Interviewer: A tyrosine sits among the loops that make up most of this site, on a HIT family protein from Betaproteobacteria.

The target is: MRKIMDSCFFCDNIGGTILFNCDLYRIILIDSETDYPGFIRVVLNRHVKEISDLNDKDALSLFKAILESEKIIRDVYNPDKINVASLGNVTPHVHWHIIPRFIYDKHYPNPIWGEVTHPEYIPSKEIIGVKDRLIQQFKNFTI

The starting minibinder is: GPEEFLAKLIEAFNEKAKGINLDDKKAAFRKLQELHDDALAKIRKEFADNEKLRKKYIKQQRRAYAKAYEELRARLEEYKKRKQ

Computed backbone of the complex, before any changes:
Amino acid sequence: MRKIMDSCFFCDNIGGTILFNCDLYRIILIDSETDYPGFIRVVLNRHVKEISDLNDKDALSLFKAILESEKIIRDVYNPDKINVASLGNVTPHVHWHIIPRFIYDKHYPNPIWGEVTHPEYIPSKEIIGVKDRLIQQFKNFTI
Amino acid sequence: GPEEFLAKLIEAFNEKAKGINLDDKKAAFRKLQELHDDALAKIRKEFADNEKLRKKYIKQQRRAYAKAYEELRARLEEYKKRKQ
Repeated sequence: MRKIMDSCFFCDNIGGTILFNCDLYRIILIDSETDYPGFIRVVLNRHVKEISDLNDKDALSLFKAILESEKIIRDVYNPDKINVASLGNVTPHVHWHIIPRFIYDKHYPNPIWGEVTHPEYIPSKEIIGVKDRLIQQFKNFTI
Repeated sequence: GPEEFLAKLIEAFNEKAKGINLDDKKAAFRKLQELHDDALAKIRKEFADNEKLRKKYIKQQRRAYAKAYEELRARLEEYKKRKQ
């Protein structure tokens, strides 16, 4: 009946550049989102549909990872706001989006999946070249 | 002091942005981005040794850029209407 090929993008793929990996979750940089430098995801390694399906210890560990990741992104990118969103309708596998937002970015103040507000947006030099610093700060990532 | 430097920098940015040529929409926005990047470079140079103040003033310049962006969009819209 059900095949092992019930496909899940995060089960079948790493999903980006690994910034941190442990038994429970991985933190990945989403390089393909060129309009949103510093867009990361915290992805549970196991295929679990809802965070409430985890025991409390694992759920709290995941929230701690989200919090500490946000701190690093704020330090590296100095954004005007951080968006934190789980969603998961397309890929029902626990993951969180952590997205640095700038008041001039392509969709501000809309979610990045909403209507474009700045169609003439050109990426600022201020955020070019900070990827190495991001990677370095995640080497000291602790939970 | 530092607040006077930033105020003069933003005033200069705003003045230059108001003078952007409106004949080509893409060129106008490229010029605005260039003016913004120039302002950011001046902030980084002036406050190279003060990370907290540098980050704060970069955010203030971003607000000036966002306002100038919307003003340029409105000016371009009006400019096109007057040519019709």

How do they meet?

Designer: The binder's second and third helices lie against that tyrosine, target Y104, its nonpolar neighbours F102 and I103, and several acidic residues. All structures and binding effects here are inferred by computation, not observed. Each variant is compared with the baseline, the best design so far.

Interviewer: Take R62L+R63F in the binder. What do those arginines touch?

Designer: R62 salt-bridges target D80, hydrogen-bonds to the N78 backbone and rests against F102 and Y104, while R63 meets target I103. The variant ranks lower, with no reliable placement. Nonpolar replacements cannot supply R62's polar bonds, which may be why.

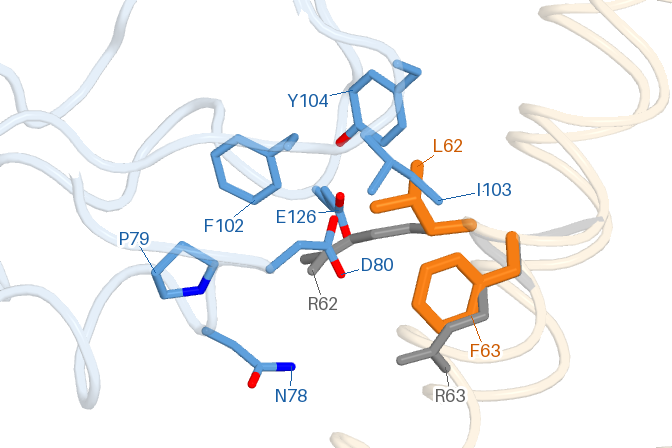
R62L+R63F overlaid on the baseline pose, with old side chains gray, new ones orange, and target residues including D80 and I103 blue. In every panel, a dashed line is a polar contact in that particular model; the description keeps to bonds found in a majority of the models.

Interviewer: What about E70D+R75A?

Designer: Binder E70 hydrogen-bonds to target H118, while binder R75 has no lasting partner. The pair is predicted to be tolerated, without gain, so the baseline stays. The shorter aspartate only grazes H118, suggesting that bond matters little.

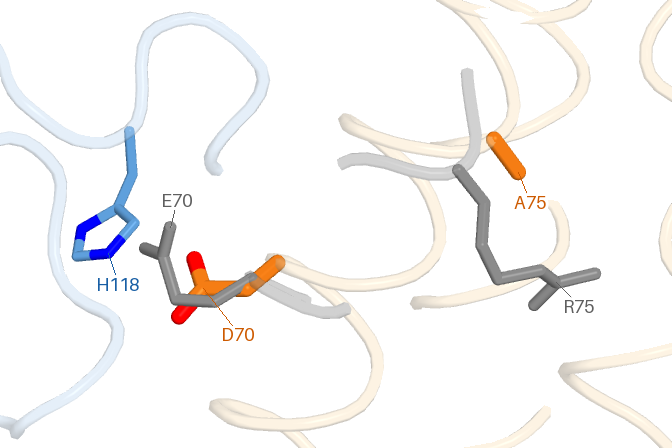
E70D+R75A with target H118.

Interviewer: And K59I+E70L?

Designer: Besides E70, this replaces K59, which lies against target N78 and bonds to the P79 backbone. It is expected to hurt, and the binding pose becomes uncertain. Losing both polar side chains could be responsible.

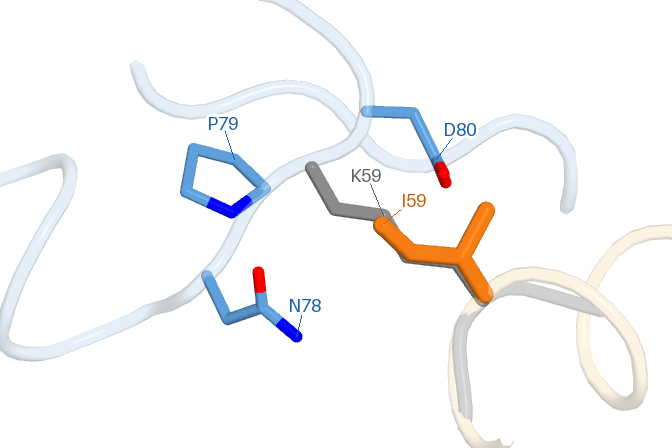
K59I overlaid on the baseline pose, near target N78, P79 and D80.

Interviewer: How does K59S+R62I fare?

Designer: Both original residues hold the target's N78 to D80 stretch. The variant is computed to be unfavorable and lacks a dependable pose. Serine is probably too short to stand in, and isoleucine cannot pair with D80.

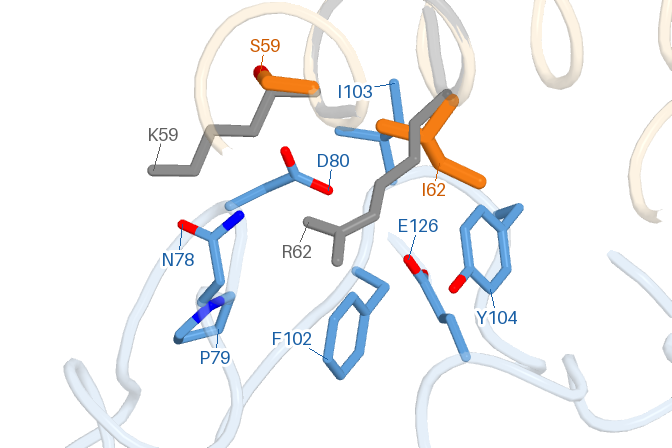
K59S+R62I overlaid on the baseline pose, near target N78, D80 and Y104.

Interviewer: What happens with H36F+I58V?

Designer: H36 only brushes target Y104, as I58 does target E126. This variant ranks higher and becomes the baseline. F36 settles against target Y104 and S124, while V58 skims target N78 and E126. Better aromatic packing may outweigh the loss of binder E70's hydrogen bond and R44's packing, though neither substitution is isolated.

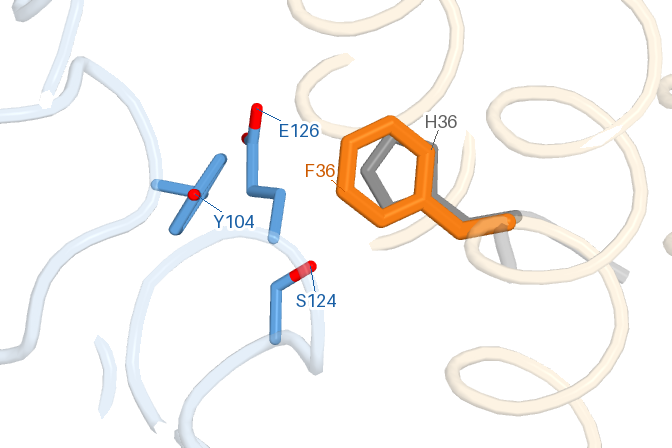
H36F with target Y104, S124 and E126.

Interviewer: And K55R+A66L?

Designer: K55 now rests on target N78, and A66 on target I103. The pair is predicted to stabilize the complex and is kept. R55 salt-bridges target D75 and hydrogen-bonds to N78 and the R74 and D75 backbones, despite nearing positive R133. L66 spans target I103 and H118, and binder Y69 and R73 gain bonds to target E120. Greater reach plausibly helps at either position.

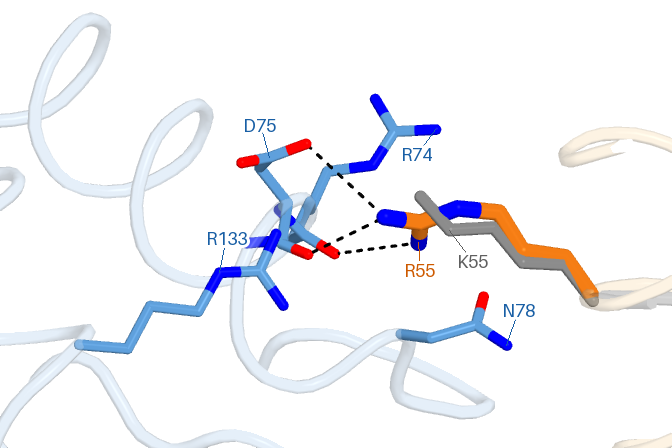
K55R with target R74, D75, N78 and R133.

Interviewer: What does R63I+Y69H do?

Designer: R63 touches target I103. Y69 lies against target H118 and E120, bonding to E120's backbone and side chain. The variant ranks lower. I63 still meets I103, but H69 retains only the E120 packing, so the missing tyrosine bonds are a likely cost.

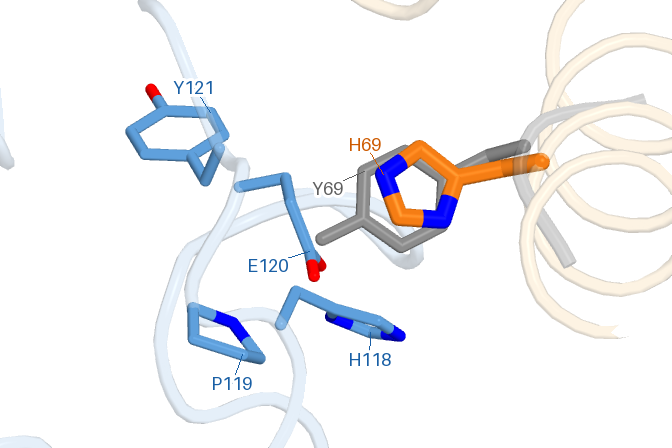
Y69H with target H118 through Y121.

Interviewer: Suppose it is L66I+Y69H instead?

Designer: L66 bridges target I103 and H118, next to Y69's hold on target E120. This is expected to hurt too. I66 trades I103 for target Y104, and H69 again loses both hydrogen bonds. The repetition suggests histidine is too short, without proving it.

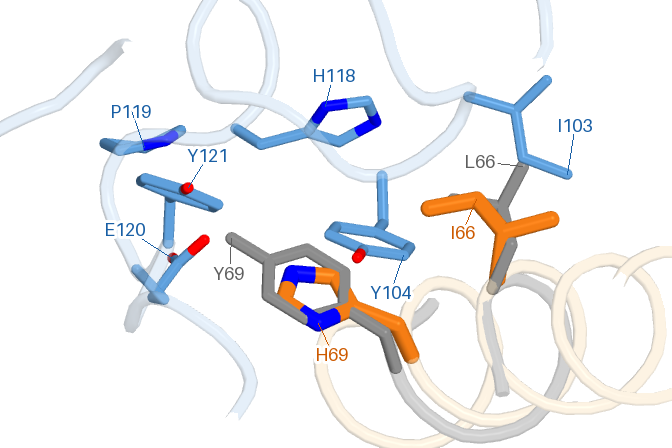
L66I+Y69H with target I103, Y104, H118 and E120.

Interviewer: What about R44A+E70N?

Designer: By now R44 scarcely reaches target E126, and E70 has no steady partner. The variant is computed to be favorable and becomes the baseline. A44 makes no stable contact and N70 merely grazes target H118, so the contacts do not explain the gain.

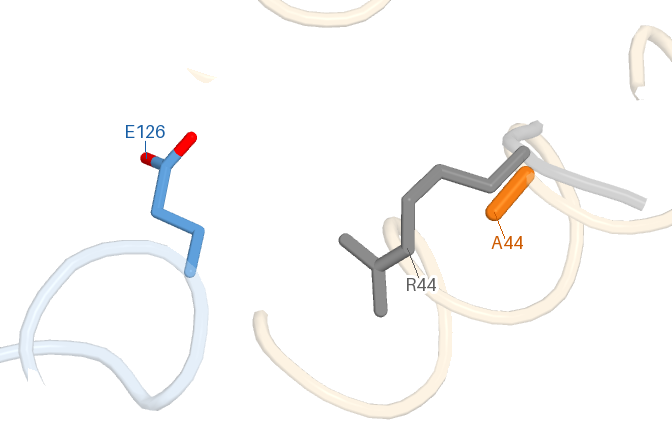
R44A with target E126.

Interviewer: And V58Q+L66A?

Designer: V58 lightly touches target N78 and E126, while L66 covers target I103 and H118. This is predicted to be severely damaging. Q58 hydrogen-bonds to N78 and E126, but A66 loses H118, and binder Q33 leaves target I122. New hydrogen bonds may not repay lost packing and the cost of removing water from polar groups.

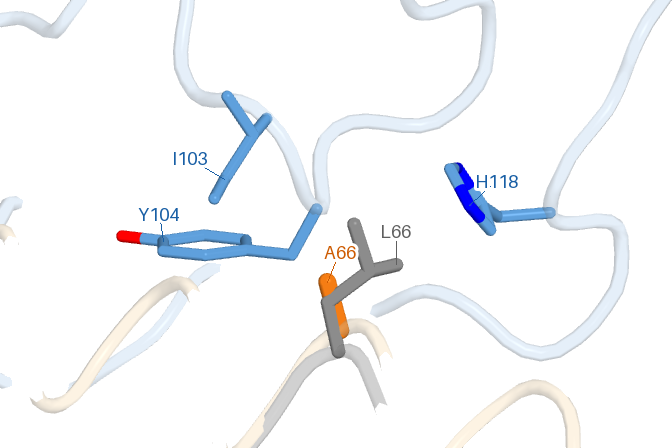
L66A with target I103, Y104 and H118.

Interviewer: How does F36L+R62N compare?

Designer: F36 sits against target Y104 and S124. R62 now pairs with target D80 and E126 and lies along F102 through Y104. The variant ranks far lower, with no trustworthy pose. Shrinking both probably strips packing from Y104, and asparagine offers no charge to the acids.

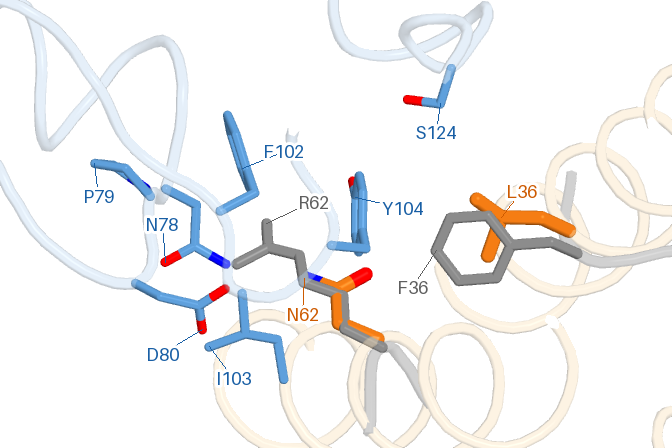
F36L+R62N with target D80, F102, Y104 and S124.

Interviewer: What follows from D37K+V58K?

Designer: D37 hydrogen-bonds to target S124 and the K125 backbone, and V58 borders target N78 and E126. The pair is predicted to destabilize the complex greatly, and no clear arrangement emerges. K37 might repel target K125, while K58 may be too long for its space.

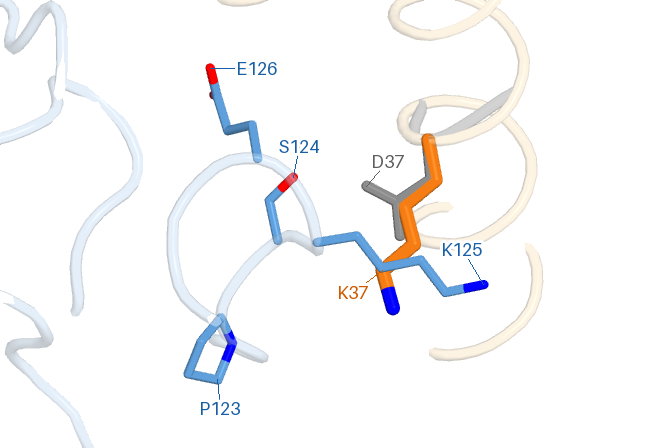
D37K overlaid on the baseline pose, near target P123 through E126.

Interviewer: And L66G+Y69I?

Designer: Both original residues touch target H118, with L66 also on target I103 and Y69 on target E120. The result is computed to be unfavorable. G66 has no steady contact, I69 touches E120 without hydrogen bonding, and binder K25 loses its E120 salt bridge. Glycine may also weaken the helix.

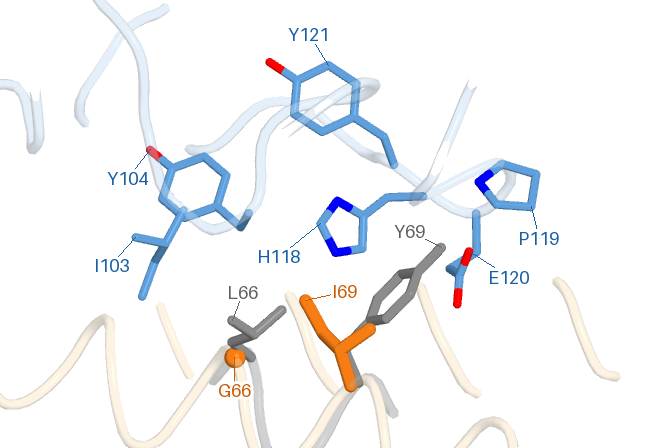
L66G+Y69I with target I103, H118 and E120.

Interviewer: What about F29Y+R73K?

Designer: F29 rests on target E120. R73 salt-bridges that glutamate, touches target P119 and bonds to the T117 backbone. The variant ranks lower. Y29 keeps its packing, but K73 disengages and binder Y69 loses one E120 bond. Positive charge alone apparently cannot replace arginine's broad hydrogen-bonding tip.

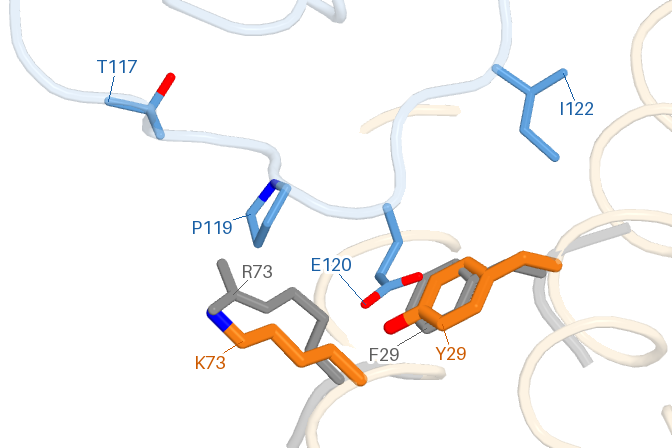
F29Y+R73K with target T117, P119, E120 and I122.

Interviewer: What does R55K+L66A show?

Designer: It restores two starting residues, where R55 engages target R74, D75 and N78, and L66 meets target I103 and H118. It is expected to hurt. K55 keeps the D75 salt bridge but loses the R74 backbone bond, and A66 misses H118. That fits the earlier gain from the longer pair.

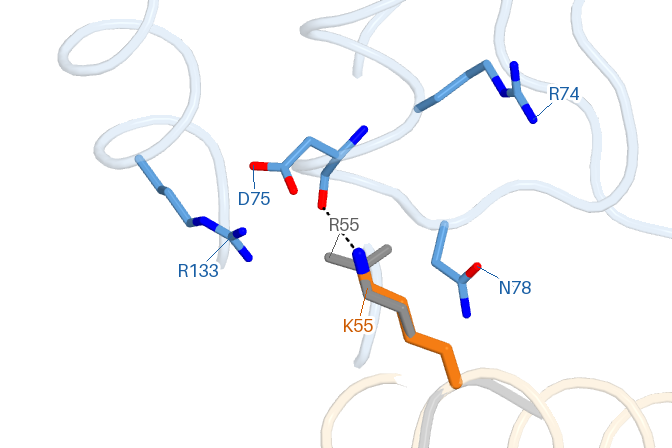
R55K with target R74, D75, N78 and R133.

Interviewer: And V58R+R62L?

Designer: V58 skirts target N78 and E126, while R62 bridges target D80 and E126. This is predicted to be highly damaging, leaving no credible pose. An arginine one helical turn away seemingly cannot take over R62's role.

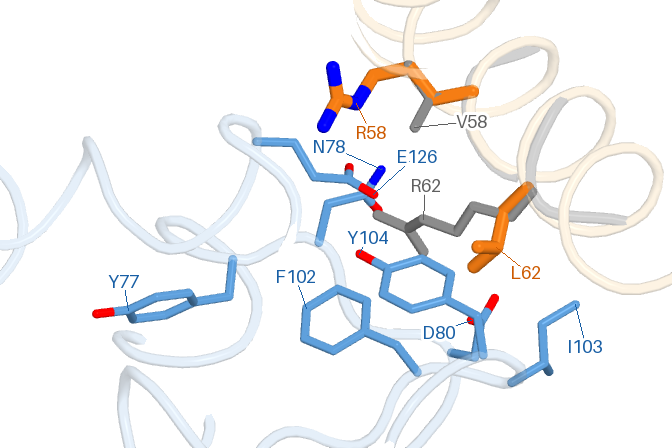
V58R+R62L overlaid on the baseline pose, near target N78, D80, Y104 and E126.

Interviewer: How does A7K+Q33V fare?

Designer: A7, in the first helix, has no regular target contact, and Q33 lies against target I122 and S124. The pair is predicted to be advantageous and is carried forward. K7 stays unengaged, V33 keeps both partners, and binder D37 gains packing on S124. Valine may suit nonpolar I122 better, though K7 could contribute indirectly.

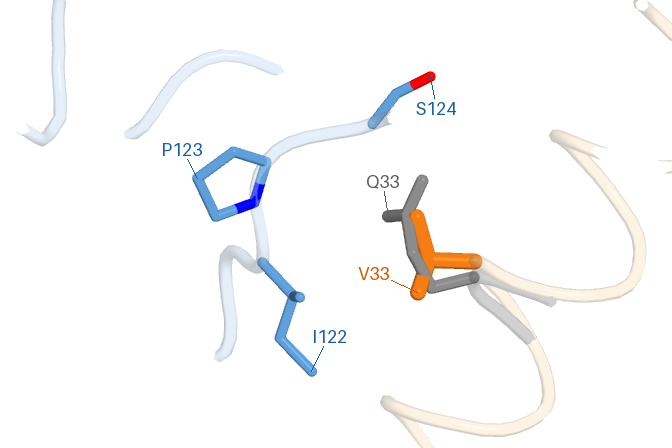
Q33V with target I122, P123 and S124.

Interviewer: And R55K+V58T?

Designer: R55 holds target D75 and N78, and V58 just reaches target N78 and E126. The variant ranks far lower, without a reliable placement. R55K cost less in its earlier pairing, so a polar group at 58 is suspect, although the backgrounds differ.

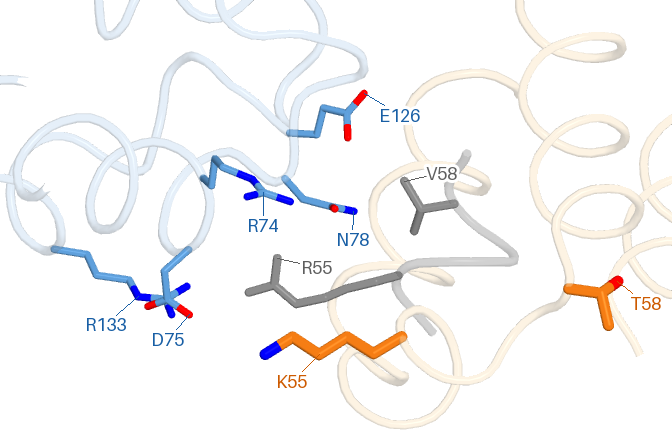
R55K+V58T overlaid on the baseline pose, near target D75, N78 and E126.

Interviewer: Which design is best overall?

Designer: The one carrying A7K+Q33V+H36F+R44A+K55R+I58V+A66L+E70N. It ranks far higher than the start, with a confidently predicted interface.

Its sequence is: GPEEFLKKLIEAFNEKAKGINLDDKKAAFRKLVELFDDALAKIAKEFADNEKLRRKYVKQQRRAYLKAYNELRARLEEYKKRKQ

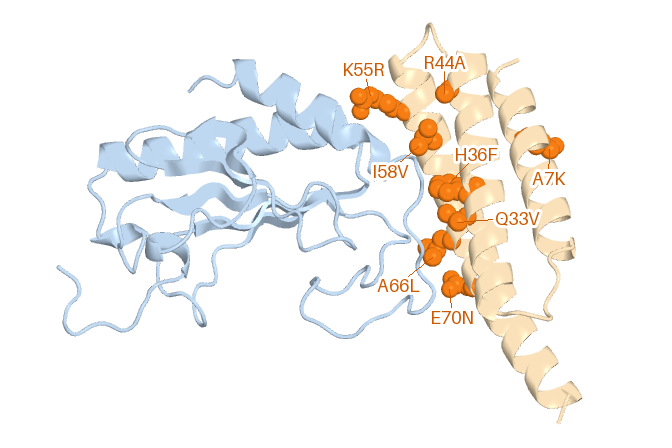
The final complex, with the target pale blue, the binder pale orange and side chains that differ from the start as orange spheres.

Interviewer: So what does this target want from a binder?

Designer: The predictions favor arginines along the third helix that pair with acids and also bond to loop backbone: R55 with target D75, R62 with target D80 and E126, and R73 with target E120. They also favor tyrosine at binder position 69, which both packs against and hydrogen-bonds to E120.

Around these, they favor nonpolar packing: F36 on target Y104, L66 across target I103 and H118, and V33 by target I122. Binder D37 supplies hydrogen bonds to target S124 and K125, while positions 44 and 70 seem not to need a charge.

They disfavor replacing R62, shrinking 66 or 69, and reversing the charge at 37. Position 58 appears best kept small and nonpolar despite its faint contacts, since every variant with a polar or charged residue there ranks far lower. Because all substitutions come in pairs, each single-position preference remains an inference.